Mutating a helical minibinder against a kirola-like protein

The binder covered a mixed patch on a kirola-like protein from Salvia, where strands, loops and helices came together. A phenylalanine, leucines, proline and valine gave the surface an oily middle, while aspartates, glutamate and lysines put charges around it.

The target sequence: MGKLASQTRIKWEGDLFHLFLFPYQFSEIAPQVVHSVDLLAGSWGTVGSIISWTYMFGGAKCVAKERIEAIDMKKKSITFKVIEGDLLKLYSEFKIICEMESDGDGEDKVYKCALEYEKRSDEAPEPTVFMDFLLNFMKDIERSRRLVPN

The starting minibinder, 78 residues long: MSSDDDEEDRRAVNFIAAMFKEAIKKVFRRLRDASDDDDDDDDGDRRRRLMRELRDLLRRMRKLLRKARREMRRRRNQ

Predicted complex (target, then binder):
């Protein structure tokens, strides 16, 4: 069982966690990175629901189906388990654990991300490139919001 | 062979390459930086470690890509 954890600071007006409960908003905010987010089963913001993602990674279109495995409203934490898609070509297990914290002083937020995974073979790389992608995506949504004045 | 199967196969190969490509780029940047910051005798050891890391990444990537190509050929023949 492999684990990676990292975080980034982001300025976000409003409830950052709400974006992860209703992630179709990501394709509205940053369509150049997240092309679509579709509900395949269940309901938005519920444990057990299944969500399909189409996204740009490494300059190419990628896909994933994820099940919501856990939601902790007190911790503002949500866990996505990858059940189908390109990540499973390299990993037999892949979970993305997201936690959102307010870092005082208004709009300051901290996005925390942990990846829990099993490699299909020793040749599979550590998913550091995918972690960097996730953190950079959060910076992309920050930049997209800042370019649209209220 | 359907265009959907070809697209899926191409996506898999592209994803594997992308996971390695950025790691390989990072090693090349570190190799360049080691060359530019040549202020003591440690650069030779650092460069050798980076070259070993690069060779390992390339070997692993080639092996996974060969496996993916074999699996795609098997699917088409079934």
């Amino acid at each position: 069982m492999g684990k990676l954890a990292s975080q980034t600071r982001i300025k976000w007006e409003g409830d950052l966690f709400h974006l992860f409960l209703f992630p179709y908003q990501f394709s509205e905010i940053a369509p150049q990175v997240v092309h679509s987010v579709d509900l395949l089963a269940g309901s938005w913001g519920t444990v057990g629901s299944i969500i399909s993602w189409t996204y740009m990674f490494g300059g190419a279109k990628c896909v994933a189906k994820e099940r919501i495995e856990a939601i902790d409203m007190k911790k503002k934490s949500i866990t996505f388990k990858v059940i189908e898609g390109d990540l499973l070509k390299l990993y037999s297990e892949f979970k993305i654990i997201c936690e959102m914290e307010s870092d005082g002083d208004g709009e300051d937020k901290v996005y925390k991300c942990a990846l829990e995974y099993e490699k299909r073979s020793d040749e599979a790389p550590e998913p550091t490139v995918f972690m960097d992608f996730l953190l950079n995506f959060m910076k992309d949504i920050e930049r997209s919001r800042r370019l649209v004045p209220n | 062979m359907s265009s959907d199967d070809d697209e899926e196969d191409r996506r898999a190969v592209n994803f594997i390459a992308a996971m390695f490509k950025e790691a390989i780029k990072k090693v090349f940047r570190r190799l360049r930086d080691a060359s530019d910051d040549d202020d003591d005798d440690d650069d030779g050891d650092r460069r050798r470690r980076l070259m070993r890391e690069l060779r390992d990444l390339l070997r692993r990537m080639r092996k996974l890509l060969r496996k993916a190509r074999r699996e795609m050929r098997r699917r088409r023949n079934q």

All structures and binding changes here came from a computational model judging predicted interfaces, and none was measured. Each step mutated the best design so far, called the reference.

At the start, the binder's first helix laid Phe15 and Met19 against the target's Phe57 and Leu90, with Phe20 on target Pro125. On either side, binder Arg11 and Lys26 formed salt bridges with target Asp86 and Asp132, respectively. The second helix met the target loop carrying Glu123.

Step 1 changed alanine 23 to glutamate and arginine 60 to glycine, and predicted affinity rose. On the first helix, Ala23 had only grazed target Val129, whereas Glu23 rested against it and hydrogen-bonded to target Thr128. On the second, Gly60 gave up the arginine's hydrogen bonds to the backbone of target Glu123 and Ala124, but also removed a positive charge near target Lys119. The new hydrogen bond, the relief from repulsion or both may have helped. Both mutations were carried forward in the new reference.

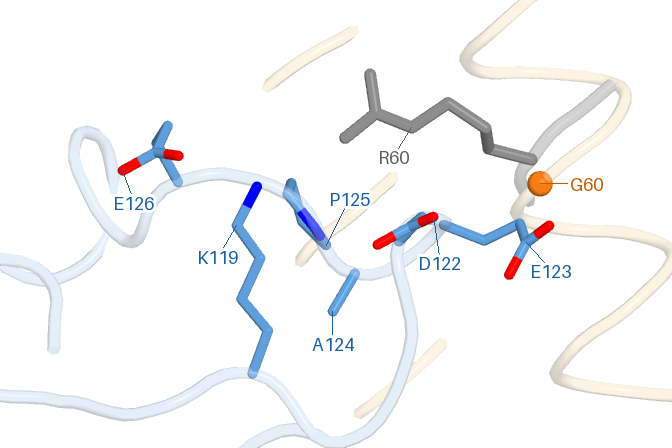
Arginine 60 to glycine near target Lys119, Glu123 and Ala124, with the old side chain in gray, the new residue in orange and the target's residues in blue. Here and below, any dashes link polar atoms that lie close in one sampled model; the text follows the consensus of the predictions, so the two can differ.

Step 2 turned phenylalanine 15 to aspartate and ranked far worse. The ring had nestled among the target's Phe57, Cys62, Asp86, Leu87 and Leu90, a largely nonpolar site that probably could not accommodate a small, charged side chain. The binder took a different pose, in which its Asp15 paired with target Lys76 and lay near the like charge of the target's own Asp15.

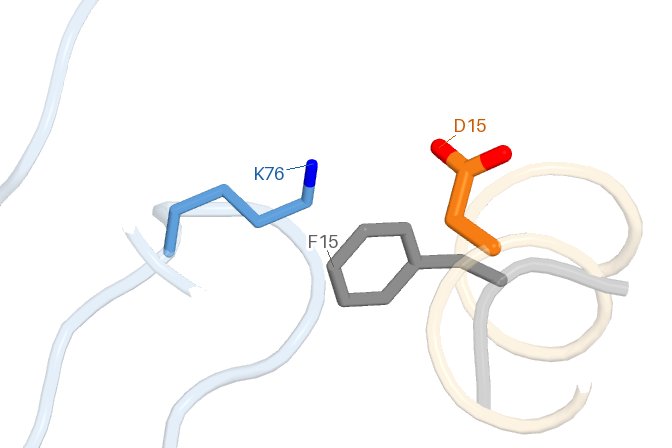
Phenylalanine 15 to aspartate beside target Lys76, with the old binder laid onto the new pose.

In step 3, phenylalanine 15 to tyrosine and methionine 19 to phenylalanine were together predicted to impair binding severely. The original residues had shared the target's Phe57 and Leu90. An added hydroxyl and a rigid ring may have crowded that space, but the mutant could not be placed reliably, so there were no new contacts to check the idea against.

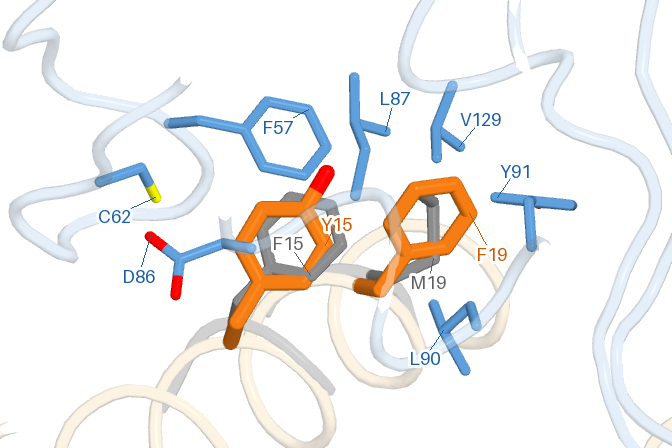
Phenylalanine 15 to tyrosine and methionine 19 to phenylalanine, with target Phe57, Leu87 and Leu90.

Step 4 took phenylalanine 20 to glutamate, and predicted affinity fell sharply. Glu20 still lay against target Pro125, but the hydrogen bond from binder Glu23 to target Thr128 disappeared. Aromatic rings stack well on proline, and a carboxylate was probably a poor substitute even though it reached the same partner.

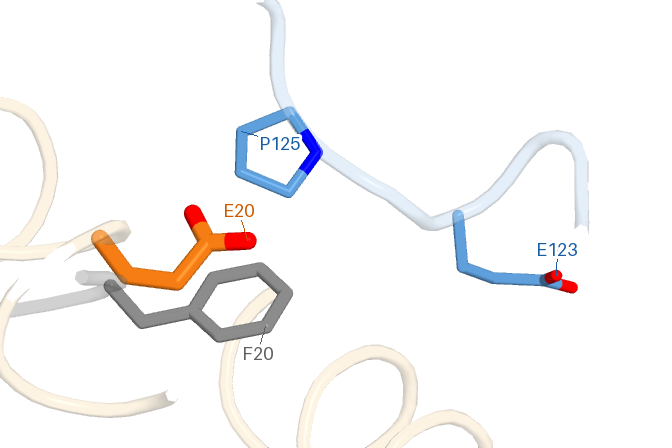
Phenylalanine 20 to glutamate near target Pro125 and Glu123.

Step 5 combined phenylalanine 20 to serine with lysine 63 to histidine, and the design ranked far worse. The small serine hardly reached target Pro125. His63 stayed against target Glu123 but lacked the lysine's salt bridge, as expected for a side chain that is usually neutral. Either loss could have mattered, although the previous step suggested that losing the ring contributed.

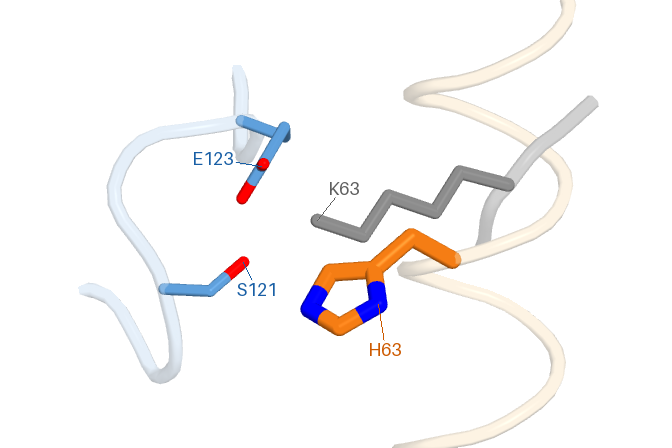
Lysine 63 to histidine beside target Ser121 and Glu123.

With arginine 11 to isoleucine and alanine 18 to isoleucine, step 6 brought a large fall in predicted affinity. Arg11 had leaned on target Val63 and paired with target Asp86, while Ile11 merely brushed the target's Lys61 and Asp86. Ile18 kept the alanine's contacts with target Phe57 and Gly58. The missing salt bridge was a plausible cause, though extra bulk at position 18 could not be excluded.

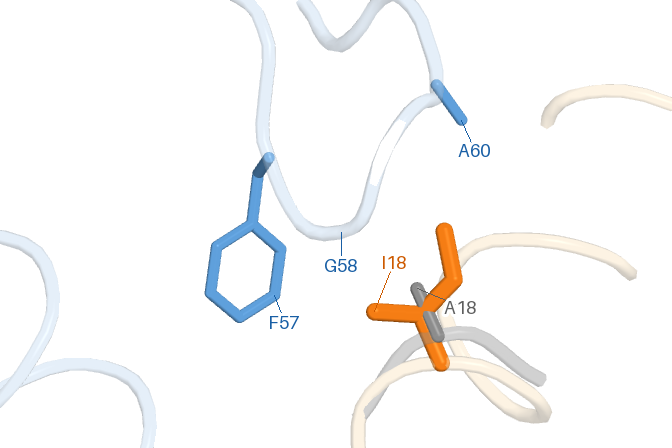
Alanine 18 to isoleucine next to target Phe57, Gly58 and Ala60.

Step 7 changed methionine 19 to leucine and glutamate 22 to valine, and it ranked far worse. In the reference, Met19 had touched the target's Phe57, Leu90 and Pro125, and Glu22 its Gly58 and Val129. Valine branches close to the backbone and tends to suit helices poorly, but with no dependable structure of the mutant complex, the cause stayed open.

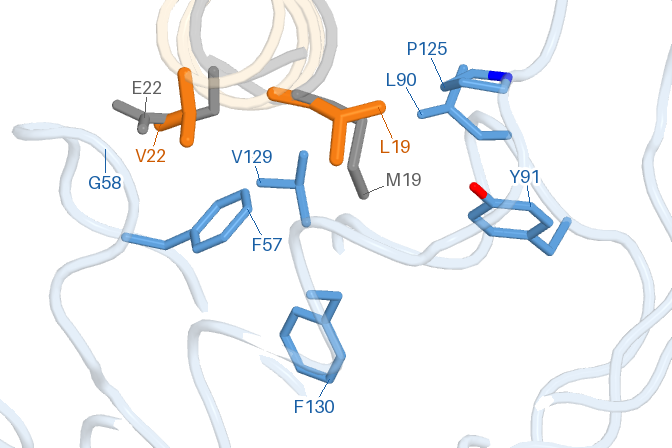
Methionine 19 to leucine and glutamate 22 to valine, with target Phe57, Leu90, Pro125 and Val129.

Step 8, leucine 64 to valine, was predicted to impair binding. Both side chains met target Glu123 from the second helix, yet over on the first helix Arg11 lost its salt bridge to target Asp86. The shorter residue may have altered how the binder sat.

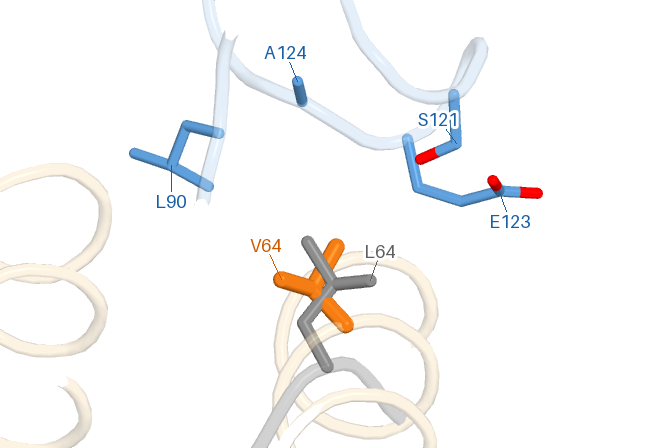
Leucine 64 to valine near target Leu90, Glu123 and Ala124.

Step 9 made methionine 19 to leucine alone, and predicted affinity fell, though less than in step 7. Leucine kept the methionine's contacts with target Phe57, Leu90 and Pro125, so these did not explain the result. Perhaps its branched shape fitted less comfortably.

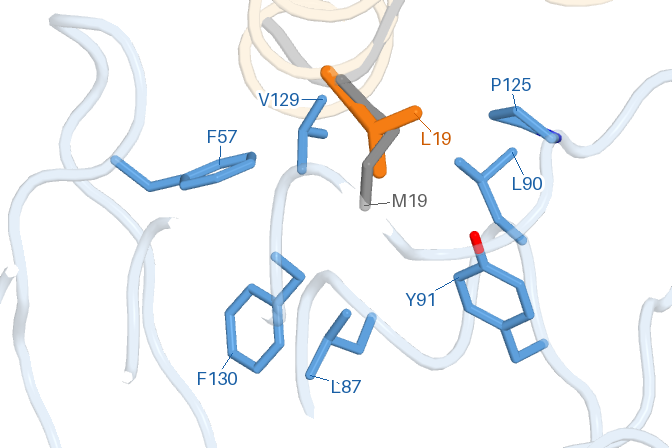
Methionine 19 to leucine among target Phe57, Leu90 and Pro125.

Step 10, glutamate 22 to leucine, was predicted to improve binding. Glu22 had lain against target Gly58 and Val129. Leu22 kept the valine and reached target Phe57 in place of the glycine. A nonpolar side chain that favors helices probably suited the space between these oily residues better than a charged one. This design became the reference.

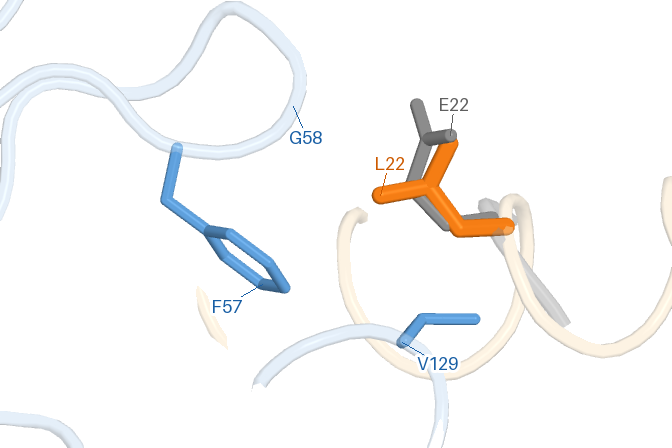
Glutamate 22 to leucine with target Phe57, Gly58 and Val129.

Step 11 paired aspartate 5 to glutamine with alanine 68 to glutamate, leaving predicted affinity about level. Position 5 had no lasting contact with the target in either form. Glu68 reached where alanine had not and formed a salt bridge with target Lys89, but binder Glu8 lost the bridge it had made to that lysine in the reference, and binder Arg75 brought a like charge close. One ion pair seemed to have been traded for another.

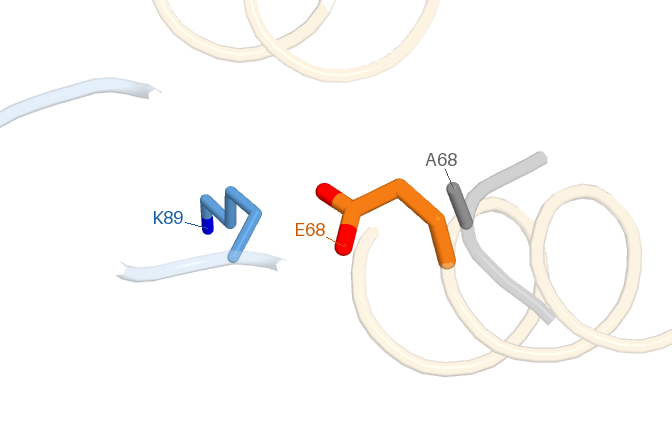
Alanine 68 to glutamate beside target Lys89.

In step 12, lysine 21 to arginine ranked about the same as the reference. The lysine had no stable partner on the target, while arginine hydrogen-bonded to the backbone of target Gly58. Binder Met19 meanwhile slipped off target Pro125. Polar bonds at an interface's edge compete with water, so this one may have been worth little.

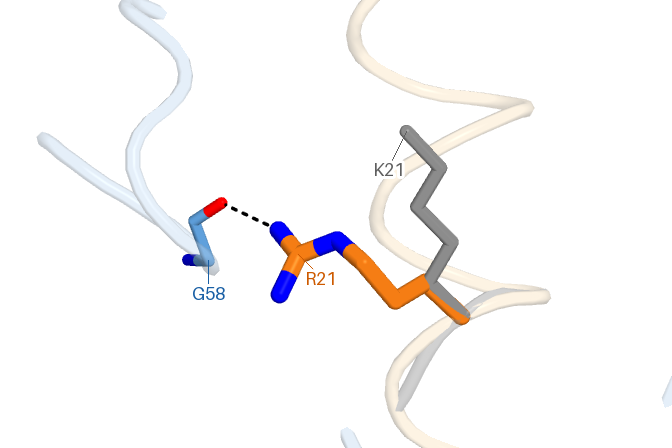
Lysine 21 to arginine beside target Gly58.

Step 13 changed arginine 32 to aspartate and alanine 68 to glutamate, with little effect on predicted binding. Position 32 reversed its charge without engaging the target. Glu68 again took over target Lys89 from binder Glu8, with binder Arg75 nearby, which looked like the same even exchange.

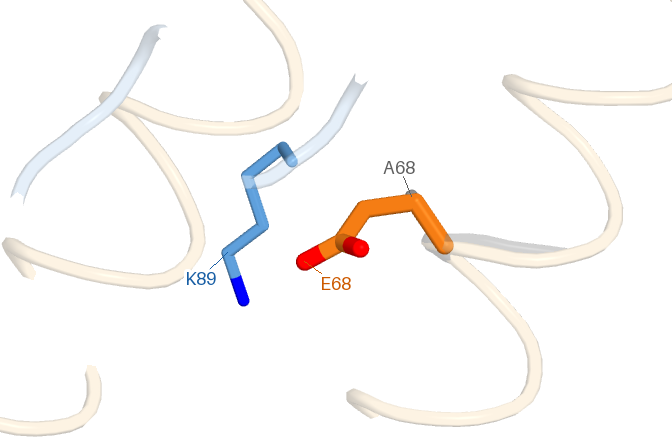
Position 68, changed from alanine to glutamate, with target Lys89.

After methionine 19 to alanine and arginine 76 to alanine in step 14, predicted affinity held roughly steady. Position 76 made no consistent target contact before or after. Ala19 only skimmed the target's Phe57, Leu90 and Val129, giving up the methionine's closer packing. Unless the second mutation compensated, that packing mattered less than it appeared to, and a small residue was easier to accommodate here than leucine.

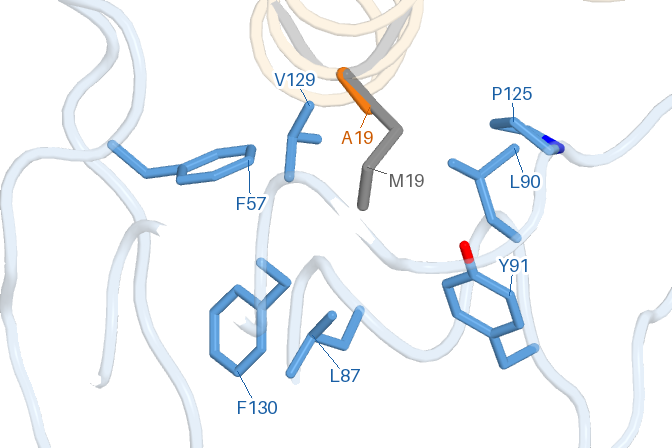
Methionine 19 to alanine among target Phe57, Leu90, Pro125 and Val129.

Step 15 introduced arginine 11 to isoleucine and alanine 12 to tryptophan, and predicted affinity fell steeply. Arg11 had paired with target Asp86 and Ala12 had sat against target Lys89, but neither replacement kept a hold on the target. Binder Glu8 also lost its bridge to Lys89. Losing the charge pairs at this end of the helix probably contributed.

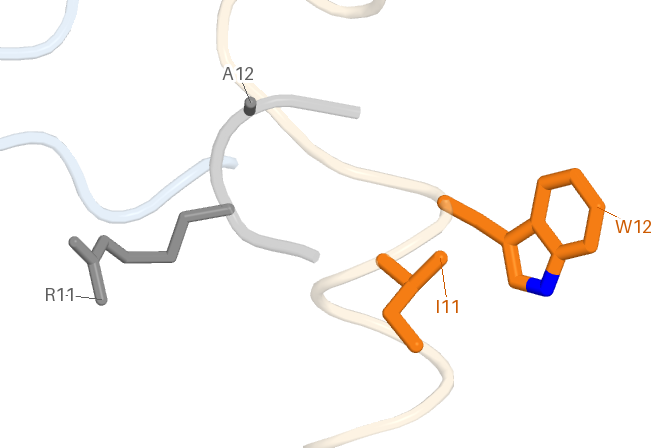
Arginine 11 to isoleucine and alanine 12 to tryptophan, with the old binder laid onto the new pose and no target residue near enough to draw.

Step 16 isolated alanine 68 to glutamate, and the ranking barely moved. Unlike alanine, the glutamate lay against target Lys89 and formed a salt bridge, this time without displacing binder Glu8. The trade seen earlier was therefore not the whole explanation, and the new bridge apparently added little in itself.

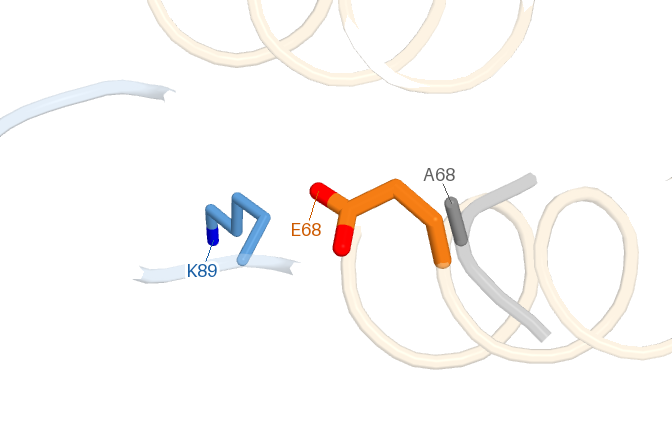
The single mutation alanine 68 to glutamate next to target Lys89.

Step 17 changed arginine 11 to phenylalanine and alanine 12 to histidine, and the pair ranked worse. Phe11 found no steady partner, and the salt bridges from binder positions 8 and 11 were gone. His12, however, stayed against target Lys89 and hydrogen-bonded to target Asp86, which may be why the fall was milder than in step 15.

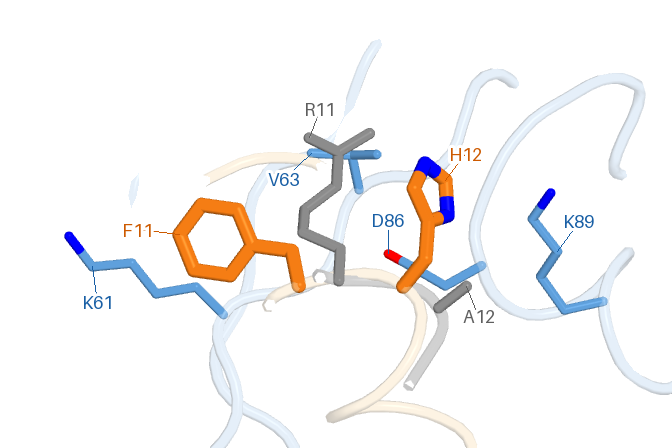
Arginine 11 to phenylalanine and alanine 12 to histidine near target Val63, Asp86 and Lys89.

Alanine 18 to glutamate and lysine 26 to arginine, in step 18, left predicted affinity essentially unchanged. Glu18 kept the target's Phe57 and Gly58, added its Ala60 and hydrogen-bonded to its Gly59 backbone. Arg26 moved onto target Thr128, giving up the lysine's contact with Val129 and salt bridge with Asp132. A gain and a loss may have cancelled, or both may have been small.

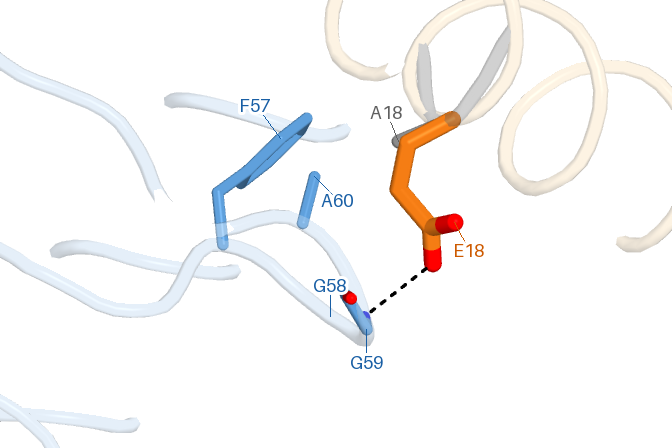
Alanine 18 to glutamate alongside target Phe57, Gly58, Gly59 and Ala60.

Step 19 joined arginine 11 to tryptophan with asparagine 14 to tyrosine and was predicted to impair binding greatly. Trp11 made only glancing contact with target Lys61 and Asp86, and Tyr14, like the asparagine, scarcely met target Ala60. The arginine's salt bridge vanished along with the one between binder Glu8 and target Lys89, and aromatic bulk seemed unable to replace them.

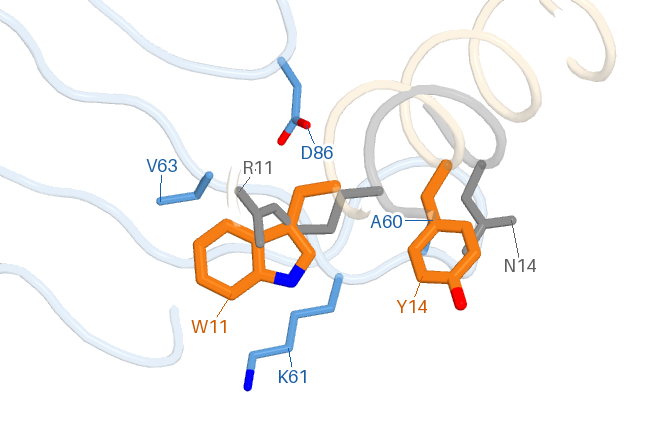
Arginine 11 to tryptophan and asparagine 14 to tyrosine near target Ala60, Lys61, Val63 and Asp86.

The best design was the reference from step 10, which ranked far better than the start and had a confidently predicted interface. It carried alanine 23 to glutamate, arginine 60 to glycine and glutamate 22 to leucine.

Its sequence: MSSDDDEEDRRAVNFIAAMFKLEIKKVFRRLRDASDDDDDDDDGDRRRRLMRELRDLLRGMRKLLRKARREMRRRRNQ

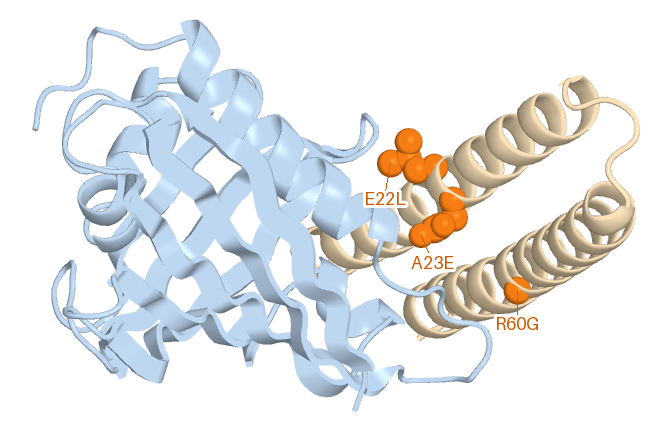
The whole final complex, with the target in pale blue, the binder in pale orange and the side chains that differ from the start as orange spheres.

Against this target, the predictions favored a first helix with a well-fitted nonpolar face: Phe15 among the target's Phe57, Leu87 and Leu90, Phe20 on its Pro125, and Leu22 between its Phe57 and Val129. They also favored keeping Arg11 opposite target Asp86, although every replacement there came with a second mutation, and leucine over valine at binder position 64. Glu23 by target Thr128 and glycine in place of the arginine near target Lys119 were favored as a pair.

The changes to avoid, by the same predictions, were acidic residues at binder positions 15 and 20, hydrophobic replacements for Arg11, and leucine at 19, where methionine served and alanine seemed tolerated. Tyrosine at 15 combined with phenylalanine at 19 also fared badly. Extra polar contacts from positions 21 and 68 brought no clear predicted benefit, so the priority was to cover the target's oily middle with side chains of suitable shape while preserving the charge pairing at its Asp86.